The target is a biotin/lipoyl-containing protein from Marinilabiliaceae.

Target sequence: MSKDKDLVGFRVQSLEYQTKLTKKFANRQAWKEPNPLEIRSYIPGTIIDIQVEVGQVLKEGDNVLVLQAMKMLNQITMPFDAKVKEIHIKEGDRVPKNELMILLEE

Starting minibinder: GDDEEEEREIKELIEGMLEYLRIHVKYMKRRGRSPERFLRQGYNQLKERIKAMGKDSEKLMKYLEKKFKELLKEVLQ

Structure prediction before any mutation:
Amino acid sequence: MSKDKDLVGFRVQSLEYQTKLTKKFANRQAWKEPNPLEIRSYIPGTIIDIQVEVGQVLKEGDNVLVLQAMKMLNQITMPFDAKVKEIHIKEGDRVPKNELMILLEE
Amino acid sequence: GDDEEEEREIKELIEGMLEYLRIHVKYMKRRGRSPERFLRQGYNQLKERIKAMGKDSEKLMKYLEKKFKELLKEVLQ
């Protein structure tokens, strides 16, 4: 009797587990595919220096902007070769985390 | 106090920068580009920030090393 109940409980728990993982995975995948052409702030901070212009072609490693957080300046650099399409910030702006700062185009 | 708040802020910087690296490294890999220089630059920025701290820098360095190793496993292997 207890073995039969354990087997039934196992089947029900396994089915619920698979359903829960499927829903969670779908939500996480949608959230985890941000646009890589967007340069977003990864911490809150103040825009100190914008070192690029709209239409400028840049190479991996080129300087883009300086974001001041806490006591230190954080130099944001190009992740790959790309062209600046849009600049959404200006010097002196206070930005929260995950704020769109620069939009790139290939 | 101030030390606890600073430690929390540095952990947030580490997590934010590592997520930033993850996004762009995954894109670079899909395009067949080597992400090693970009990863090194990000790691070095975080290391410098942690070394600028007074107390608890050793604990934060261990935290960074753990999280960065996890990132490398995810994006390079």
């Amino acid at each position: 009797m207890s073995k039969d109940k354990d087997l039934v409980g196992f089947r029900v728990q396994s089915l619920e587990y698979q359903t829960k993982l499927t829903k969670k995975f779908a939500n996480r995948q949608a959230w985890k595919e941000p646009n890589p052409l967007e340069i977003r702030s990864y911490i809150p901070g103040t825009i100190i220096d914008i070192q690029v212009e709209v239409g400028q072609v840049l190479k991996e490693g080129d300087n883009v902007l300086v974001l001041q957080a806490m006591k230190m300046l954080n130099q944001i650099t190009m992740p790959f070769d790309a062209k600046v399409k849009e600049i959404h910030i200006k010097e002196g702006d206070r930005v929260p985390k995950n704020e769109l700062m620069i939009l790139l185009e290939e | 106090g101030d030390d606890e708040e600073e430690e929390r802020e540095i952990k947030e910087l580490i997590e934010g920068m590592l997520e930033y690296l993850r996004i762009h490294v995954k894109y670079m890999k899909r395009r067949g580009r080597s992400p090693e220089r970009f990863l090194r630059q990000g790691y070095n920025q975080l290391k410098e920030r942690i070394k600028a701290m007074g107390k608890d820098s050793e604990k934060l360095m261990k935290y960074l090393e753990k999280k960065f190793k996890e990132l490398l496993k995810e994006v390079l292997q």

Nothing here was measured in an experiment: all structures and binding effects are computational predictions.

Round 1 combined H24M and F38V, and predicted affinity sank far below that of the starting design, the first template. His24, on the binder's first helix, had hydrogen-bonded to the target's Pro36 backbone and rested against Pro36 and Pro79. Phe38, on the second helix, had also touched Pro79. Methionine cannot replace that bond and valine has less reach, but with no reliable bound model, neither edit could be singled out.

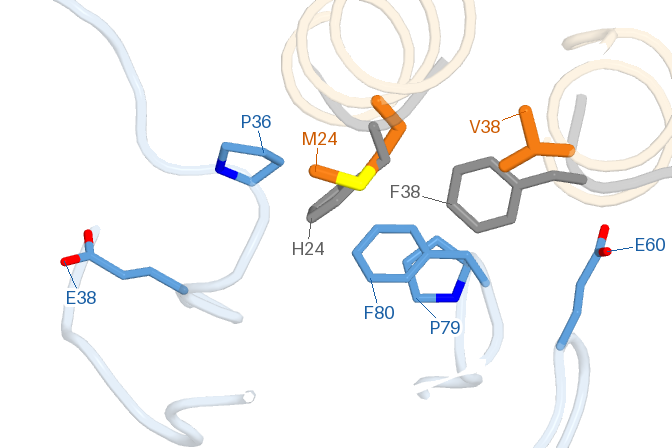
H24M and F38V near target Pro36, Pro79 and Phe80, with old side chains gray, new ones orange and target residues blue. Throughout, dashed lines are the polar contacts of just the one model drawn; the text counts only contacts that most of the models share.

In round 2, G16K and I23P looked likely to compromise binding severely. Gly16 had only grazed the target's Tyr42 and Lys97, while Ile23 lay against its Pro34 and Pro36. Again no convincing complex emerged. Proline may have disrupted the first helix, or the new lysine may have repelled Lys97.

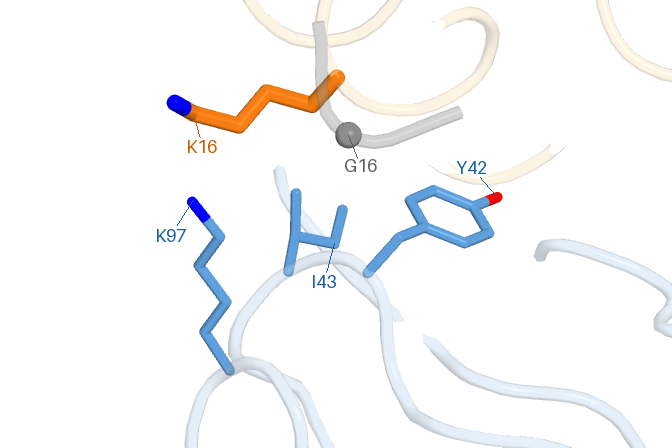
G16K beside target Tyr42, Ile43 and Lys97.

Round 3's Y20F and R49N made the binder stickier in the prediction, and both entered the template. Without its hydroxyl, the ring at 20 kept the target's Tyr42 and added Ile39, suggesting a hydrophobic spot. Asn49 preserved arginine's contact with target Met72 and its hydrogen bond to Asn74, using a shorter side chain. The binder's Leu13 and Met53 also gained Met72, and its Met28 gained Phe80. The credit could not be divided between the edits.

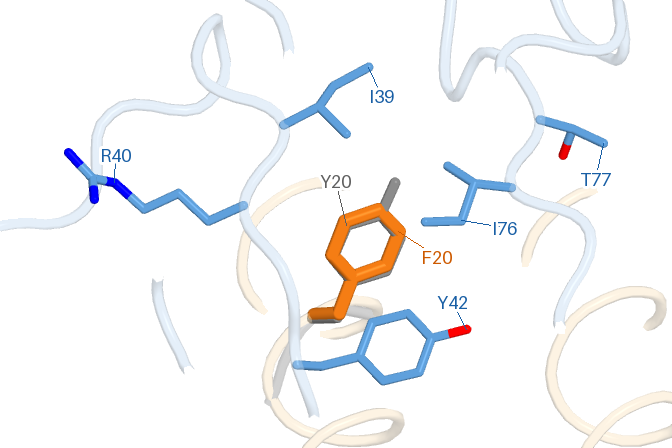
Y20F among target Ile39, Arg40 and Tyr42.

Round 4 tried G16F and H24I: a far worse binder, by prediction, with no dependable bound structure. A bulky ring may have crowded the target's Tyr42, which glycine had only brushed, and isoleucine could not supply histidine's hydrogen bond to the target backbone.

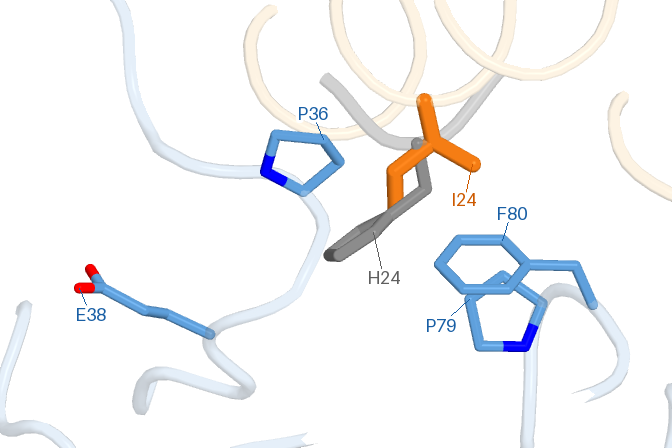
H24I near target Pro36, Pro79 and Phe80.

With M17A in round 5, the target was expected to be held about equally tightly, and the template stayed. Alanine still touched the target's Tyr42, as methionine had. The binder's Leu13 lost Tyr42 and its Ile23 lost Pro36, while its Gln45 gained contact with Gln75, perhaps in partial compensation.

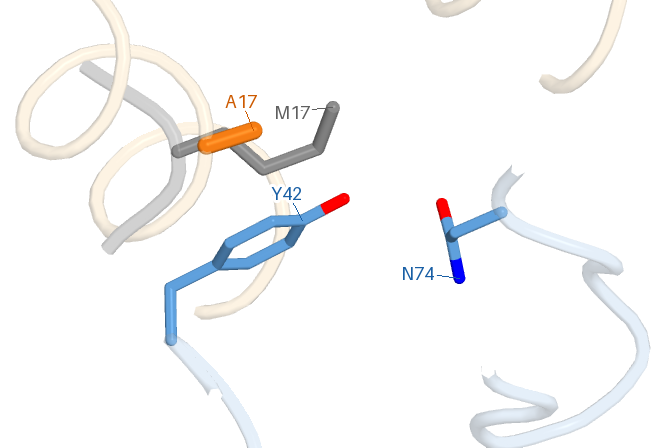
M17A beside target Tyr42 and Asn74.

Round 6's F38N and Q41E weakened predicted affinity. Asn38 traded the ring's contact with target Pro79 for a hydrogen bond to that residue's backbone. Gln41 had skimmed the target's Thr77, whereas glutamate found no steady partner, and the binder's Tyr27 stopped packing against Glu106. Either lost hydrophobic surface or added charge near an acidic stretch of the target could have been responsible.

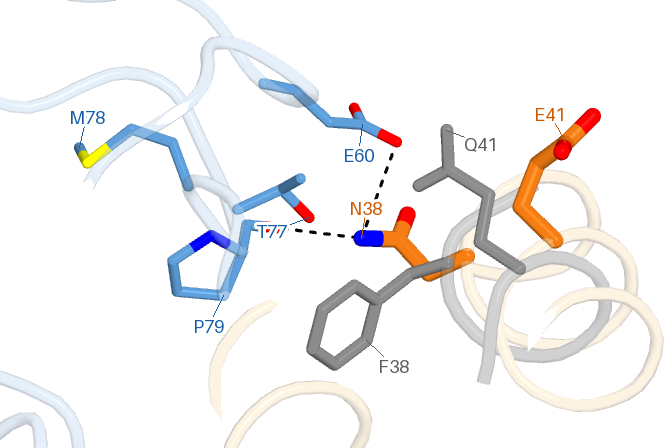
F38N and Q41E near target Glu60, Thr77 and Pro79.

Round 7 paired L13F with R31M, and affinity probably fell far below the template's. Phe13 kept leucine's target partners, Tyr42, Ile43 and Met72, and added Asn74. Met31 gave up arginine's salt bridge to target Glu106, against which the binder's Tyr27 also stopped packing. A new bridge formed from binder Arg30 to target Glu33. Crowding at 13 or the loosened hold on Glu106 might explain the drop.

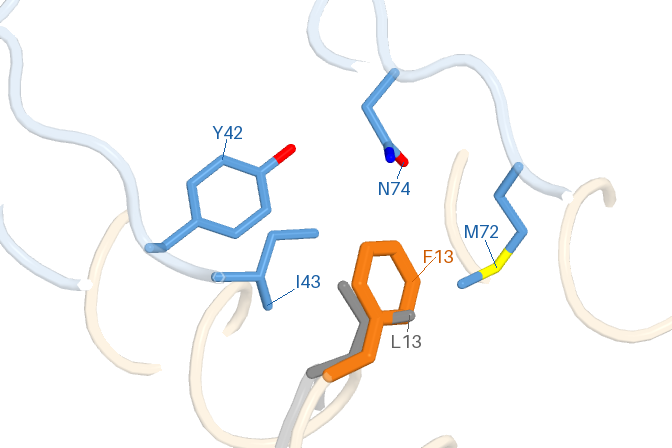
L13F among target Tyr42, Ile43, Met72 and Asn74.

H24V, made alone in round 8, was predicted to compromise binding badly. Valine retained the target's Pro79 but lost both the packing and the hydrogen bond at Pro36. The binder's Phe20, Tyr27 and Met28 each shed a contact too. This isolated His24, which appeared to seat much of the first helix and had now fared poorly with three hydrophobic replacements.

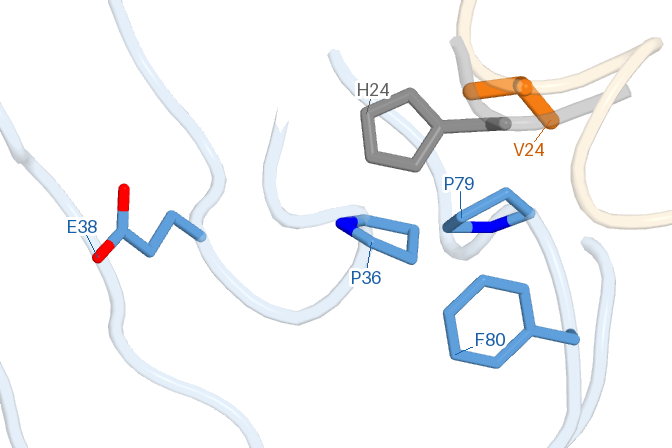
H24V near target Pro36, Pro79 and Phe80.

In round 9, Y27V left the modelled binder far less sticky. Valine still met the target's Pro36 and Phe80, but lost tyrosine's packing and hydrogen bond with Glu106. The binder's Arg31 picked up Phe80, to little avail. The site seemed to favor a long aromatic side chain with a polar tip.

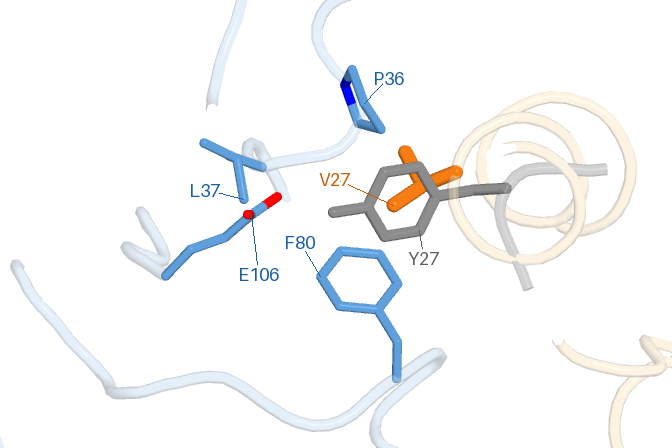
Y27V near target Pro36, Phe80 and Glu106.

Round 10 brought I23E and A52V: a worse binder, as computed. Glu23 kept the target's Pro34 but lost Pro36, plausibly because a carboxylate suits proline rings poorly. Val52 only brushed target Lys71 and Met72, where alanine had made no steady contact. The binder's Leu13, His24 and Tyr27 each lost a packing contact as well.

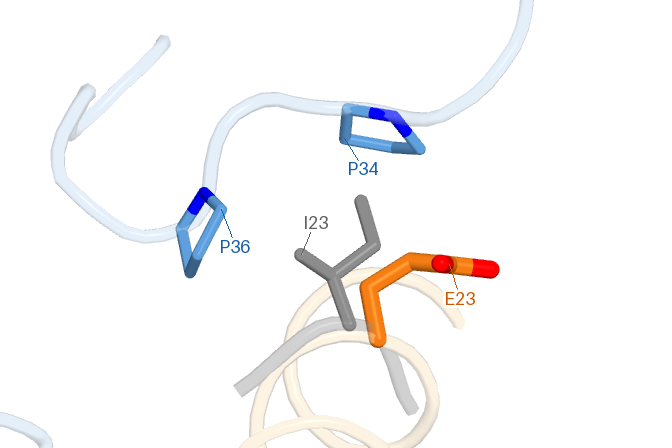
I23E beside target Pro34 and Pro36.

With E9K and M53T in round 11, the predicted grip on the target was about the same, and neither was kept. Lys9 lay against target Met70 just as glutamate had, suggesting that charge mattered little there. Thr53 kept Met72 but, being shorter than methionine, no longer reached Met70.

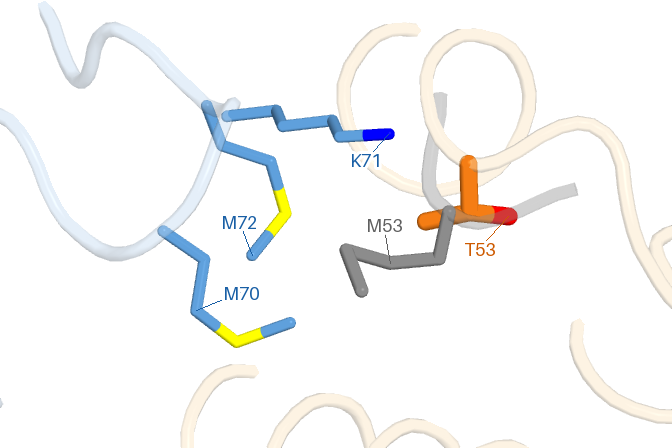
M53T near target Met70, Lys71 and Met72.

Round 12's R31T and Q45V improved predicted affinity, and both joined the template. Thr31 lost the salt bridge to target Glu106, but Arg33, in the binder's loop, took it over and also settled against Phe80. Val45 kept contact with target Asn74 while dropping glutamine's hydrogen bond to the Gln75 backbone, and the binder's Leu13 and Met53 let go of Met72. Arg33's takeover, unseen in round 7, may have helped, though neither edit was tested alone.

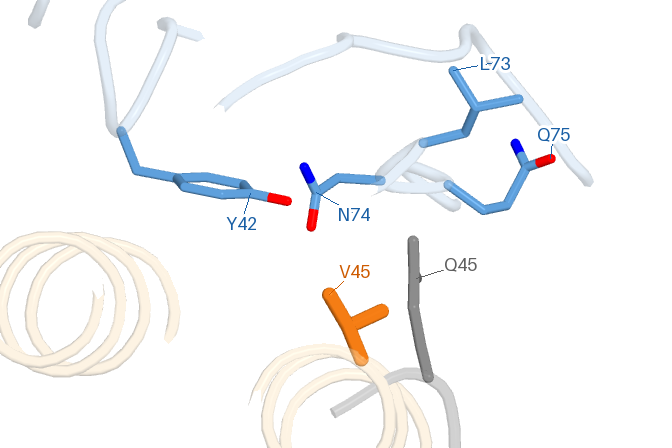
Q45V near target Tyr42, Asn74 and Gln75.

After E9G and S34A in round 13, affinity probably stayed level, and the template was unchanged. Gly9 merely skimmed the target's Ile43 and Met70, where glutamate had leaned on Met70. Ala34 lost serine's faint contact with target Glu60. Both positions appeared peripheral.

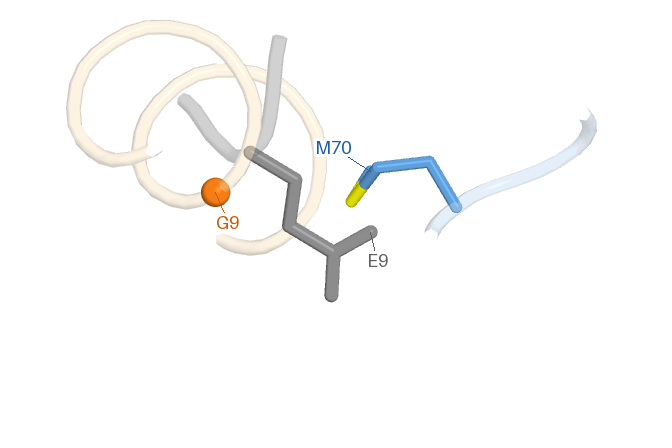
E9G beside target Met70.

Round 14 repeated M17A on the newer template, and this time binding was predicted to suffer. Alanine again touched the target's Tyr42, and the binder's Leu13 again lost it, now gaining Met72. Binder Asn49 added a hydrogen bond to the target's Leu73 backbone. The contacts did not clearly explain the difference from round 5, so methionine's value seemed to depend on context.

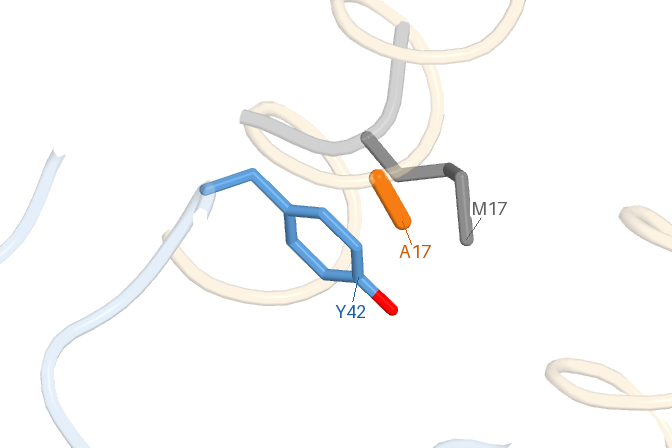
M17A beside target Tyr42.

In round 15, N49L rendered the binder far less sticky in the model. Leucine still touched target Met72 but could not hydrogen-bond to Asn74, and the binder's Arg33 slipped off Phe80. Both arginine and asparagine had made that bond, so it was probably this position's main contribution.

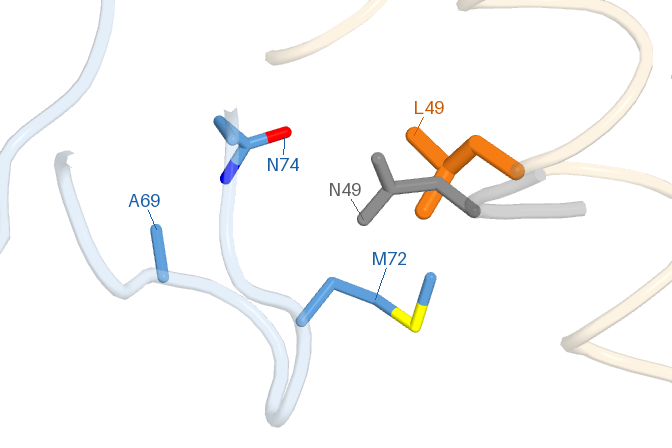
N49L near target Ala69, Met72 and Asn74.

Round 16 tried I23V: a better predicted binder, and the new template. Valine, one carbon smaller, rested on the same target prolines, Pro34 and Pro36. It may have fitted more comfortably, but the unchanged contacts offered no explanation.

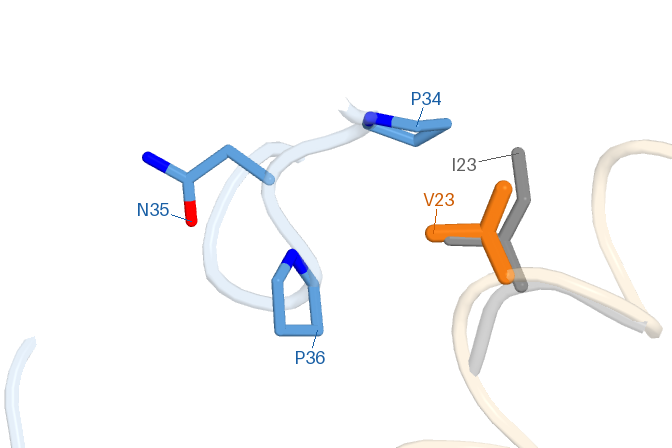
I23V near target Pro34, Asn35 and Pro36.

With E6A and M28A in round 17, the target was expected to be held more tightly, and both were kept. Ala6 dropped glutamate's glancing contacts with target Met70 and Lys71, and Ala28 only grazed Pro79 and Phe80, which methionine had pressed against. The binder's Arg33 gained a hydrogen bond to the target's Asp81 backbone, and the backbones of its Glu36 and Arg37 bonded to Glu60. Removing bulk at 28 may have let this region approach, although the pairing left that unproven.

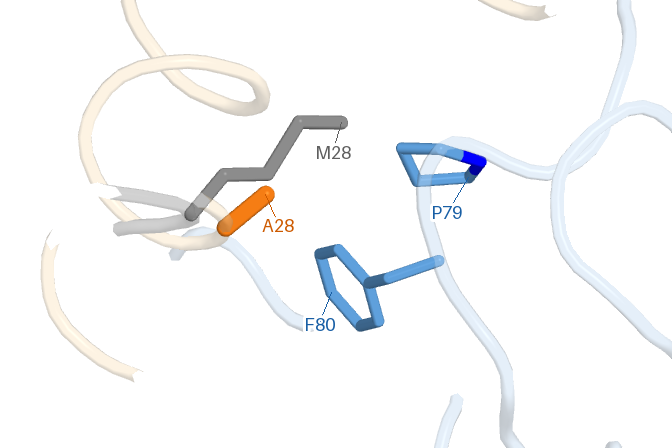
M28A beside target Pro79 and Phe80.

That design was the best overall, carrying E6A, Y20F, I23V, M28A, R31T, Q45V and R49N. It was predicted to bind far better than the start, with a confidently modelled interface.

Final sequence: GDDEEAEREIKELIEGMLEFLRVHVKYAKRTGRSPERFLRQGYNVLKENIKAMGKDSEKLMKYLEKKFKELLKEVLQ

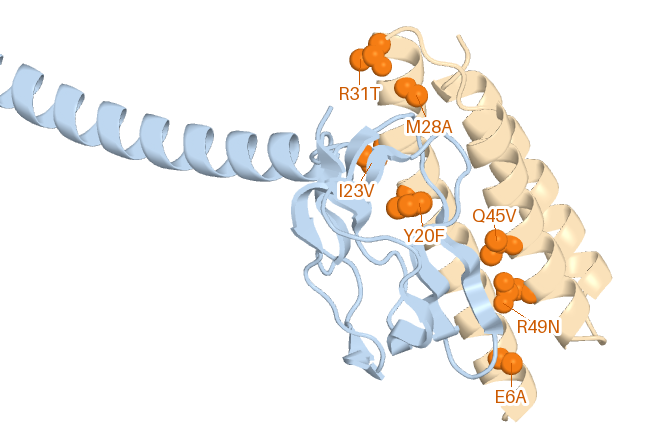
The final complex, with the target pale blue, the binder pale orange and side chains that differ from the start as orange spheres.

For this target, the predictions favor three binder side chains able to hydrogen-bond: His24 to the target's Pro36 backbone, Tyr27 to Glu106, and Asn49 to Asn74. Around them they favor hydrophobic packing, with a compact Val23 on target Pro34 and Pro36, and Leu13, Met17 and Phe20 around Tyr42. In the best model, binder Arg33 supplied the positive charge for Glu106, Arg37 paired with Asp62, Phe38 covered target residues 77 to 79, and Gln41 bonded to Gly61 and Thr77.

Smaller side chains at binder positions 6, 28, 31 and 45 were favored, though only in paired edits, while 9, 34 and 53 seemed tolerant. The predictions argue most clearly against aliphatic replacements at 24, 27 and 49. With less certainty, they also discourage bulk at 13 and 16, proline or glutamate at 23, and losing the ring at 38.